Editing a nanobody against a DinB-like protein

The most distinctive residue of this site is a histidine that clusters with two others, between a hydrophobic helix and some charged side chains. The target is a DinB-like domain-containing protein from Sphingobacteriales, and the binder is a nanobody. All structures and binding effects described here come from computation, and none has been measured.

Target sequence: MKLNKYRLTEELEAELRNQIAQVKESFENVSETILQSPADSGGWSILQCLDHLNSYGFYYLPQISDALKRAKRSDSSVYKSGWLGDYFTKIMSPETGTKKFKAFRDHQPEKGLDSKRVISEFLRQEELLLGYLSDAKSLDMASVKIPLSISPFIGIRLGDTFRFLLAHNRRHLLQAKRNL

Starting nanobody: QVQLVESGGGSVQAGGSLRLSCAASGYTSPFIAFGWFRQAPGKEREGVAALIPIIEKAYYADSVKGRFTVSLDNAKNTVYLQMNSLKPEDTALYYCAASRELPFGILSQRYYEYWGQGTQVTVSA

Predicted structure:
Amino acid sequence: MKLNKYRLTEELEAELRNQIAQVKESFENVSETILQSPADSGGWSILQCLDHLNSYGFYYLPQISDALKRAKRSDSSVYKSGWLGDYFTKIMSPETGTKKFKAFRDHQPEKGLDSKRVISEFLRQEELLLGYLSDAKSLDMASVKIPLSISPFIGIRLGDTFRFLLAHNRRHLLQAKRNL
Amino acid sequence: QVQLVESGGGSVQAGGSLRLSCAASGYTSPFIAFGWFRQAPGKEREGVAALIPIIEKAYYADSVKGRFTVSLDNAKNTVYLQMNSLKPEDTALYYCAASRELPFGILSQRYYEYWGQGTQVTVSA
Repeated sequence: MKLNKYRLTEELEAELRNQIAQVKESFENVSETILQSPADSGGWSILQCLDHLNSYGFYYLPQISDALKRAKRSDSSVYKSGWLGDYFTKIMSPETGTKKFKAFRDHQPEKGLDSKRVISEFLRQEELLLGYLSDAKSLDMASVKIPLSISPFIGIRLGDTFRFLLAHNRRHLLQAKRNL
Repeated sequence: QVQLVESGGGSVQAGGSLRLSCAASGYTSPFIAFGWFRQAPGKEREGVAALIPIIEKAYYADSVKGRFTVSLDNAKNTVYLQMNSLKPEDTALYYCAASRELPFGILSQRYYEYWGQGTQVTVSA
């Protein structure tokens, strides 16, 4: 898919800035009881949603940092996405339809989530992403690929990695906000 | 509403085989990943096998490699777990799980959003 590189990166940066503000305003000022409580119907708590997002950042943020060093410089406004990146971004985006799935009683949350550590790590990761998006504006985001965490022989383009991480953030932040 | 329904559990002697099925229904968009998990009495749930159909990639826990095979029948929206050379330590409640995201830890339950109710597998010595 053919995208405008500058519009894409600026939209993702704006979304990240809004997320940072919302986390600071809404989640840092919420009682420990609310942060730890499962959603109605037994879904994830706010902390479980954020910890889930943090686990992706632990892998992908270092990979992005390395890819930024390897990517070719480019002043082109054209970014060509990959088919696999488009697919993952679409499916990992917030579901527009069926949110009717019955919550799992058997889903096992992480034990002993530290609210301050989880929230501060998420904010740190969002600040890193912001800086990486700014750096990517001068680069050909299609000139490098990032290996998938689950298959090192399959890579997606740097630009698509930003796209699906932000789609994934959107999904679970909306999920977390429902607990407020 | 999404439903995952496991079947094919039962009792078998060591060395035997079983095939588990997981029928997926009530969804409007494809899943990125399917997983099989198991929980033995008094133990934590553990990942057994997983499949990402779009990249045709299967993953297995070391304890079941070479004995278990995961597959998908797209026409039936059914995931299978073929279990061969079964051992008493394979005795567990087996769960099917699915995700609409790319799991970071493919055999980690934290990356799966949808779960079945489980089917019992009992392997006698």

Numbering runs sequentially along each chain, without an antibody numbering scheme. The binder's CDR3 reaches target H52, H168 and H172, while CDR1 and CDR2 lie against the helical stretch from target W83 to I91. Each mutant carries one binder edit and is compared with the parent, meaning the best design so far.

The first mutant changes F to D at position 31 in CDR1, where the phenylalanine only grazes target Y87. Predicted affinity falls sharply, and the model cannot place the binder reliably. So light a contact does not explain the loss. The ring may support the loop's shape, or a charge may be costly beside this hydrophobic helix.

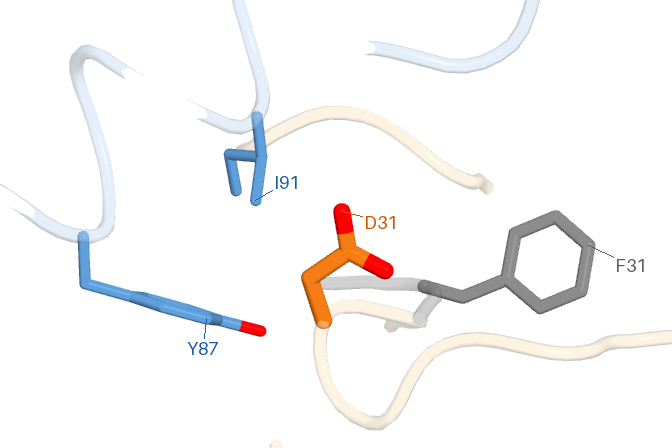
F to D at position 31 near target Y87 and I91, with the old side chain in gray, the new one in orange and target residues in blue. Throughout, dashed lines are the polar contacts of just the one model drawn; the text counts only contacts that most of the models share.

In CDR3, R to Q at position 100 replaces an arginine that forms a salt bridge with target E95 but also sits near the like charge of target R171. Predicted affinity holds steady, and the parent stays. Glutamine brushes target I91, M92, T96, G97 and R171. Losing an attraction and a repulsion together may roughly cancel out.

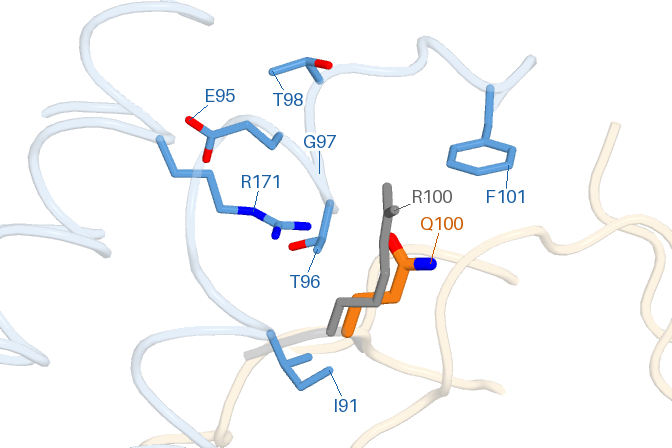
R to Q at position 100, with target I91, E95, T96, G97 and R171.

Next door, E to D at position 101 shortens a side chain that hydrogen-bonds to target H52, H168 and H172 and rests against M92 and H168. This mutant outperforms the parent in silico and takes its place. Aspartate keeps the histidine hydrogen bonds, lies against H172 and adds a salt bridge to target R171. The shorter acid probably holds its carboxylate where both the histidines and the arginine can reach it.

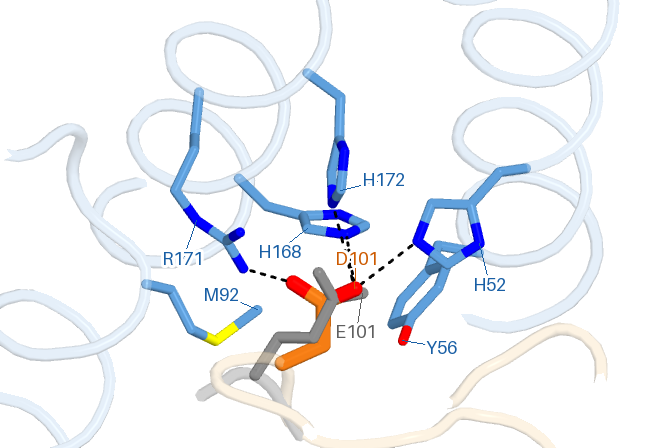
E to D at position 101, with target H52, H168, H172 and R171.

Further along CDR3, R to S at position 110 removes a salt bridge to target D51 and a hydrogen bond to its backbone. The mutant is level with the parent in silico, so arginine stays. Serine just skims target W44 and H52, and binder L102 loses contact with target L148. The salt bridge seems to be worth little, as is common when water competes for both charges.

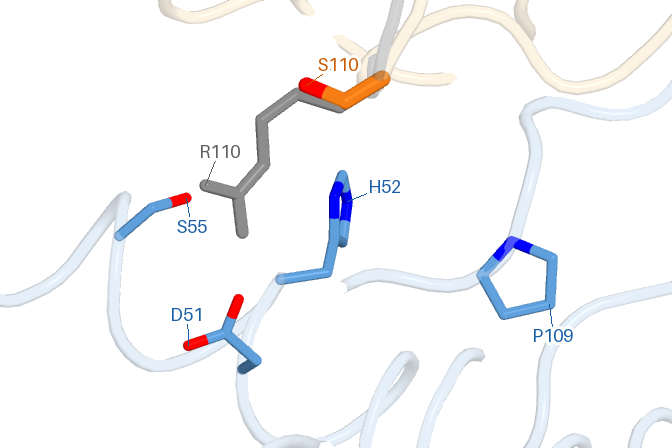
R to S at position 110, with target D51, H52 and S55.

The edit Q to Y at position 109 replaces a CDR3 glutamine that hydrogen-bonds to target H107. Predicted binding is essentially unchanged, and the edit is dropped. Tyrosine finds no lasting contact. Elsewhere, binder V2 gains a backbone hydrogen bond with target K100, while binder R110 loses its bond to the D51 backbone. The link to H107 appears dispensable.

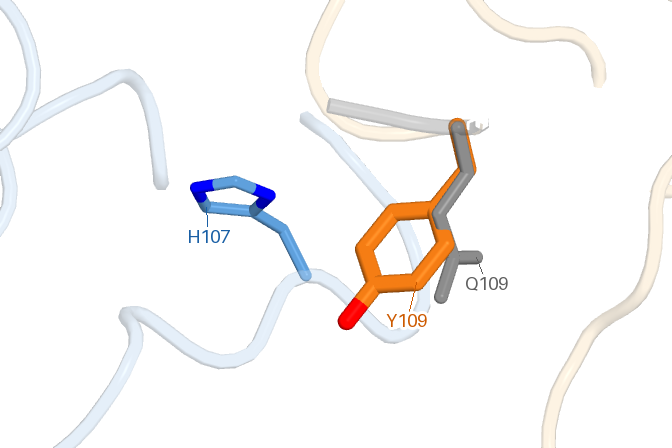
Q to Y at position 109, with target H107.

Back in CDR1, F to Y at position 34 adds a hydroxyl to a ring with no consistent target contact. Predicted affinity stays where it is, as does the parent. Tyrosine also keeps clear of the target, so the hydroxyl presumably has nothing to offer the interface.

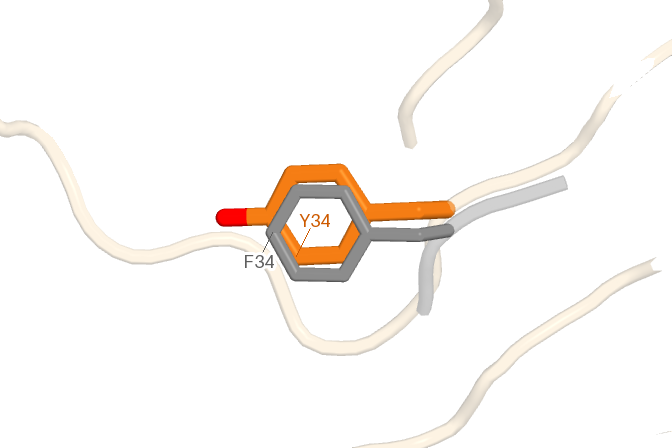
F to Y at position 34, with no target residue close enough to draw.

With D to W at position 101, an indole replaces the aspartate that engages the target's histidine cluster and R171. The edit is predicted to weaken binding severely, and no trustworthy complex emerges. Tryptophan lacks the negative charge and is probably too bulky for this polar pocket.

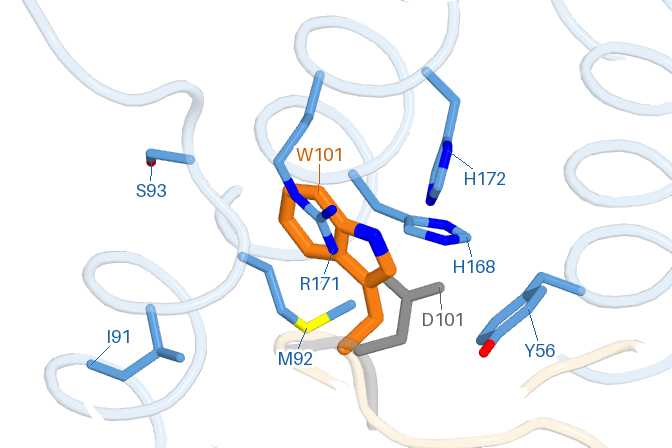
D to W at position 101, overlaid on the parent's pose, with target H168, R171 and H172.

Then comes R to L at position 100. In the present parent, this arginine hydrogen-bonds to the backbone of target I91 and S93, pairs with E95 and lies against R171. The mutant underperforms in silico. Leucine contacts target T98, and its backbone bonds to R171. Binder L102 trades target M92 for F164, and binder E113 loses its salt bridge to R171. Since glutamine was tolerated, the cost may come from this rearrangement of CDR3 more than from the missing charge.

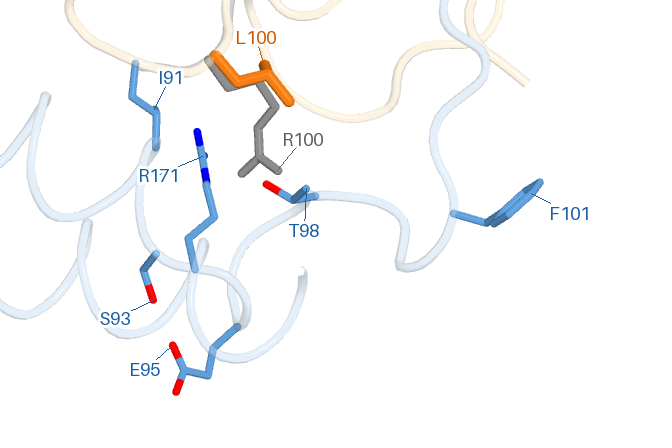
R to L at position 100, with target I91, S93, E95, T98 and R171.

The edit D to Y at position 101 puts a phenol in place of the carboxylate held by the target's histidines and R171. Predicted affinity drops steeply, and the binder's placement becomes uncertain. A hydroxyl can form hydrogen bonds, but on a large, neutral ring it is apparently no substitute for a compact acid.

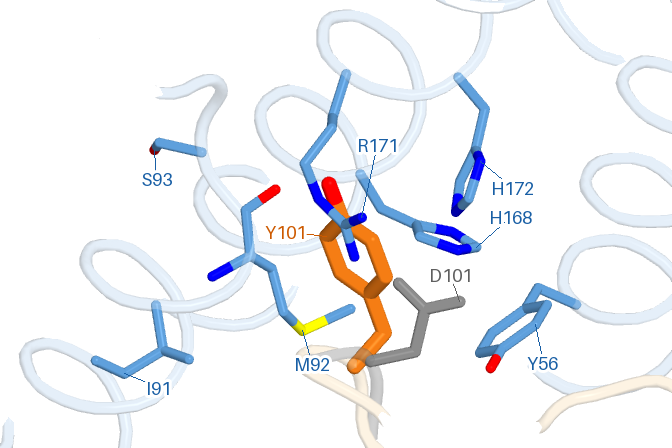
D to Y at position 101, overlaid on the parent's pose, with target H168, R171 and H172.

Another mutant changes Q to L at position 109, again removing the hydrogen bond to target H107. It neither outperforms nor underperforms in silico, and glutamine is kept. Leucine leans on H107 instead. With polar, aromatic and aliphatic residues all faring alike, this position looks permissive.

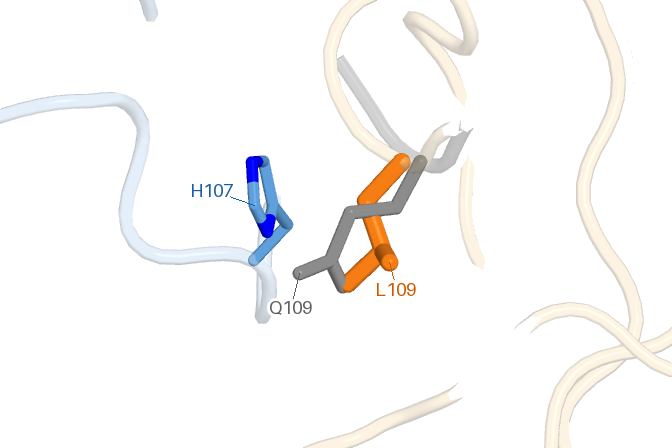
Q to L at position 109, with target H107.

Changing D to G at position 101 deletes the side chain that bonds to target H52, H168, H172 and R171. The mutant underperforms by a wide margin in silico and yields no dependable binding geometry. Glycine cannot crowd the pocket, so bulk alone cannot account for the losses at this position. The missing carboxylate is the likely common cause, though glycine may also loosen the loop.

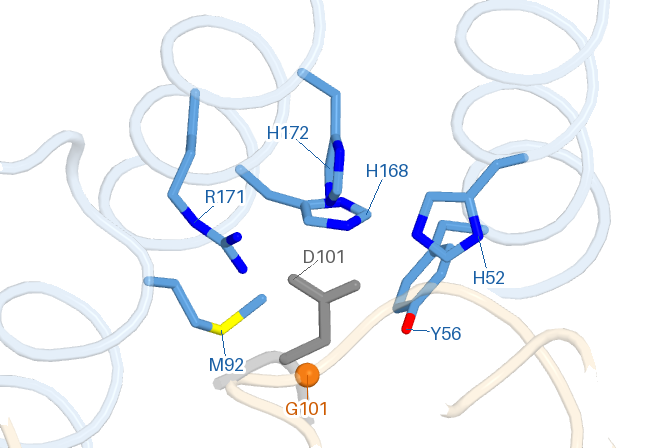
D to G at position 101, overlaid on the parent's pose, with target H52, H168, R171 and H172.

With R to Y at position 100, the binder gives up arginine's bonds to target E95 and the I91 and S93 backbone. There is no clear change in predicted affinity, and the parent stands. Tyrosine settles against target I91, T96 and G97, while binder P30 loses contact with I91. Glutamine reached the same patch, suggesting that contact there can stand in for the arginine's bonds.

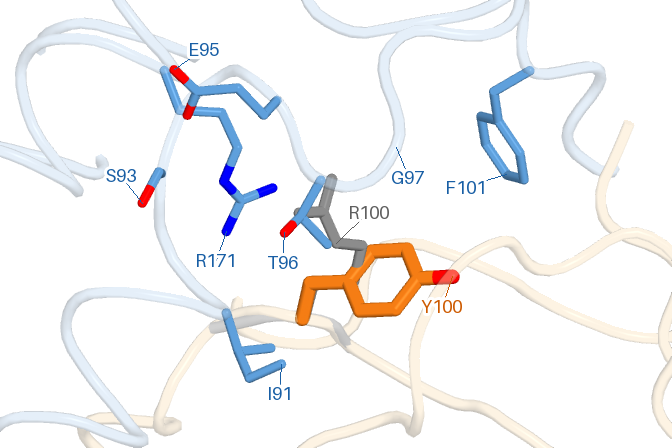
R to Y at position 100, with target I91, E95, T96 and G97.

The edit R to D at position 100 reverses the charge of the residue lying between target E95 and R171. It is predicted to weaken binding. Aspartate forms a salt bridge and a backbone hydrogen bond with R171, but binder I32 loses target M92 and binder I54 loses target L84. As in the leucine mutant, binder L102 picks up target F164. Both edits may shift the loop unfavorably, which a new salt bridge does not make up for.

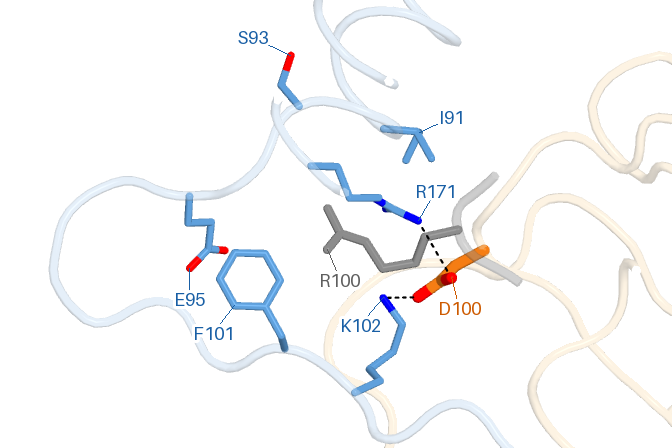
R to D at position 100, with target I91, S93, E95 and R171.

In CDR2, I to V at position 54 trims a side chain nestled among target W83, L84, Y87 and F88. Predicted affinity is about the same, so isoleucine remains. Valine reaches the same residues, although binder R110 loses its bond to the target D51 backbone. Either branched hydrophobic residue seems to cover this patch adequately.

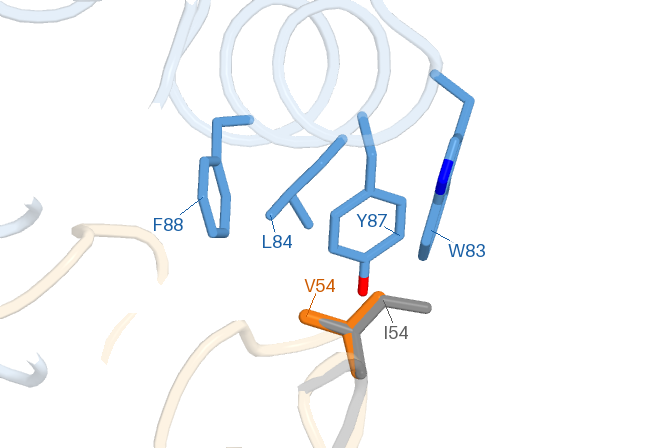
I to V at position 54, with target W83, L84, Y87 and F88.

In CDR1, P to G at position 30 removes a proline that rests on target I91. Predicted affinity rises, and this mutant becomes the parent. Glycine makes only glancing contact with target I91 and F101. Binder D101 now sits against target H168, while binder R110 loses its bond to the D51 backbone. The local contacts do not explain the gain, but a more flexible CDR1 may let the binder seat better.

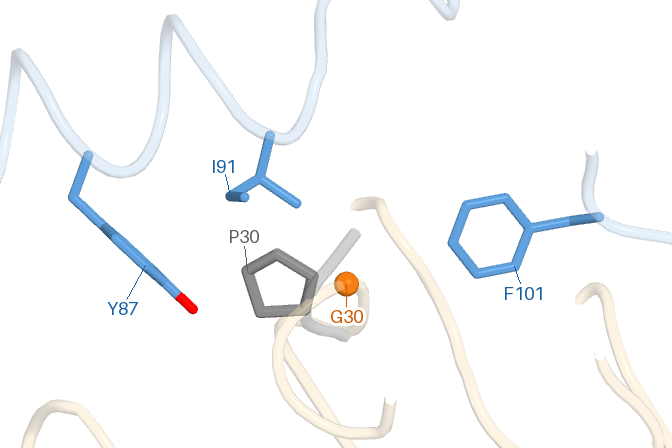
P to G at position 30, with target Y87, I91 and F101.

In CDR3, F to L at position 104 replaces a ring that contacts target Y56, Y59 and S149. The edit is predicted to strengthen binding and is carried forward. Leucine keeps Y56, Y59 and the residue's backbone hydrogen bond to S149, and adds target S55 and Y60, although binder L102 loses target I150. A smaller, branched side chain probably fits among these tyrosines better than a flat ring does.

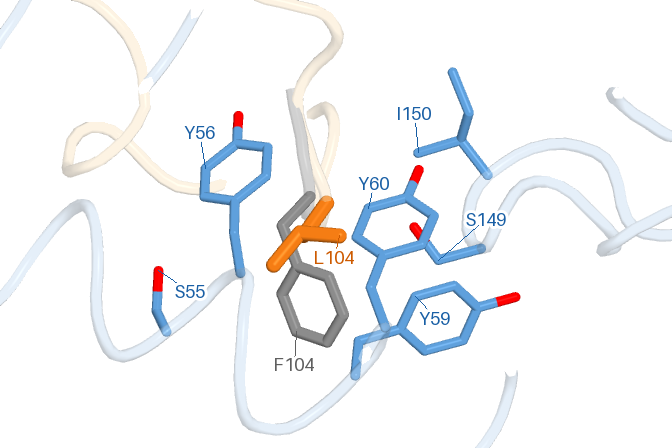
F to L at position 104, with target S55, Y56, Y59, Y60 and S149.

The edit Y to W at position 27 enlarges a CDR1 residue that hydrogen-bonds to target E95 and lies along K99 and F101. In silico the mutant matches the parent, which is retained. Tryptophan keeps K99 and F101 but loses the hydrogen bond, and binder W115 loses target H107. The ring contact may matter more here than the hydroxyl.

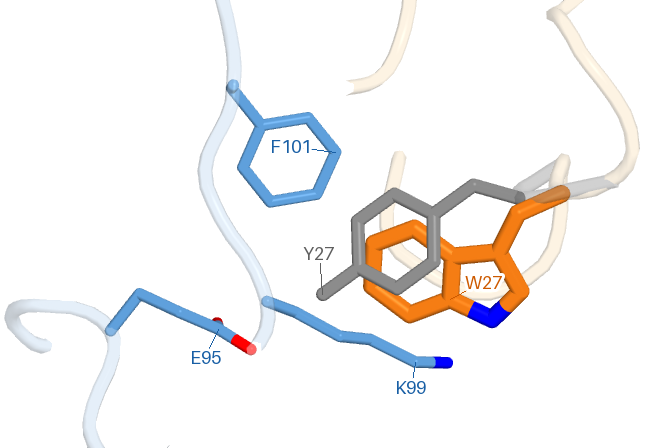
Y to W at position 27, with target E95, K99 and F101.

With Y to R at position 112, a charge replaces a CDR3 ring that only brushes target W44 and H107. Predicted affinity falls, and tyrosine is kept. Arginine stays in faint contact with H107. CDR3 gains some contacts elsewhere, but binder V2 loses its backbone bond to target K102, and binder I54 and I55 lose target L84 and I154, respectively. These distant changes suggest that the tyrosine helps set the loop's shape and the binder's angle.

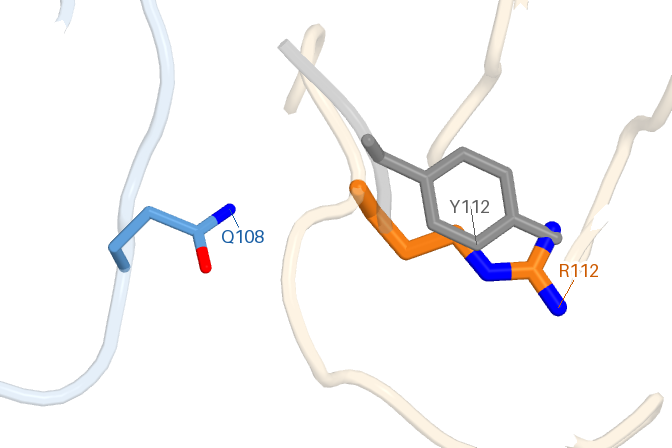
Y to R at position 112, with target Q108.

The best design overall combines E to D at position 101, P to G at position 30 and F to L at position 104. It far outperforms the starting nanobody in silico, and its interface is modelled with confidence.

Final nanobody: QVQLVESGGGSVQAGGSLRLSCAASGYTSGFIAFGWFRQAPGKEREGVAALIPIIEKAYYADSVKGRFTVSLDNAKNTVYLQMNSLKPEDTALYYCAASRDLPLGILSQRYYEYWGQGTQVTVSA

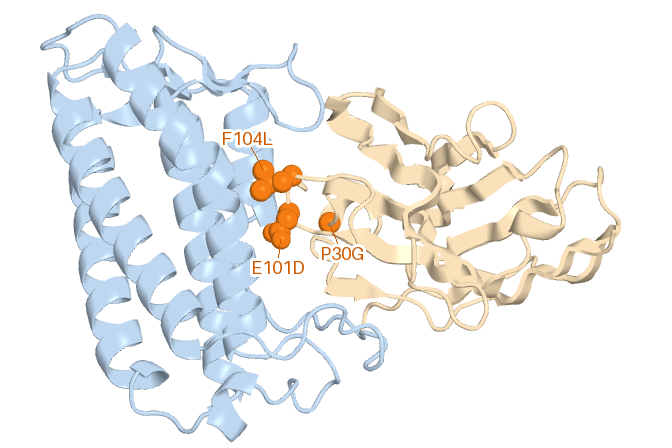
The final complex, with the target in pale blue, the binder in pale orange and the side chains that differ from the start as orange spheres.

Above all, the predictions favor an acid at binder position 101, facing target H52, H168, H172 and R171. Aspartate does better than glutamate, while tryptophan, tyrosine and glycine all carry a large predicted cost. Around that anchor they favor leucine over phenylalanine at binder 104, among the target's tyrosines, and glycine over proline at binder 30. Isoleucine or valine suits binder 54, against the hydrophobic helix, and tyrosine or tryptophan suits binder 27. Binder I32, I52, I55, Y59, L102 and Y111 also line the modelled interface, though none of them was varied.

At binder 100, the predictions accept arginine, glutamine or tyrosine and disfavor leucine and aspartate. They are indifferent to the edits tried at binder 34, 109 and 110. They also favor keeping the aromatic rings at binder 31 and 112, where a charged replacement lowers predicted affinity even though each ring had little contact with the target when it was edited.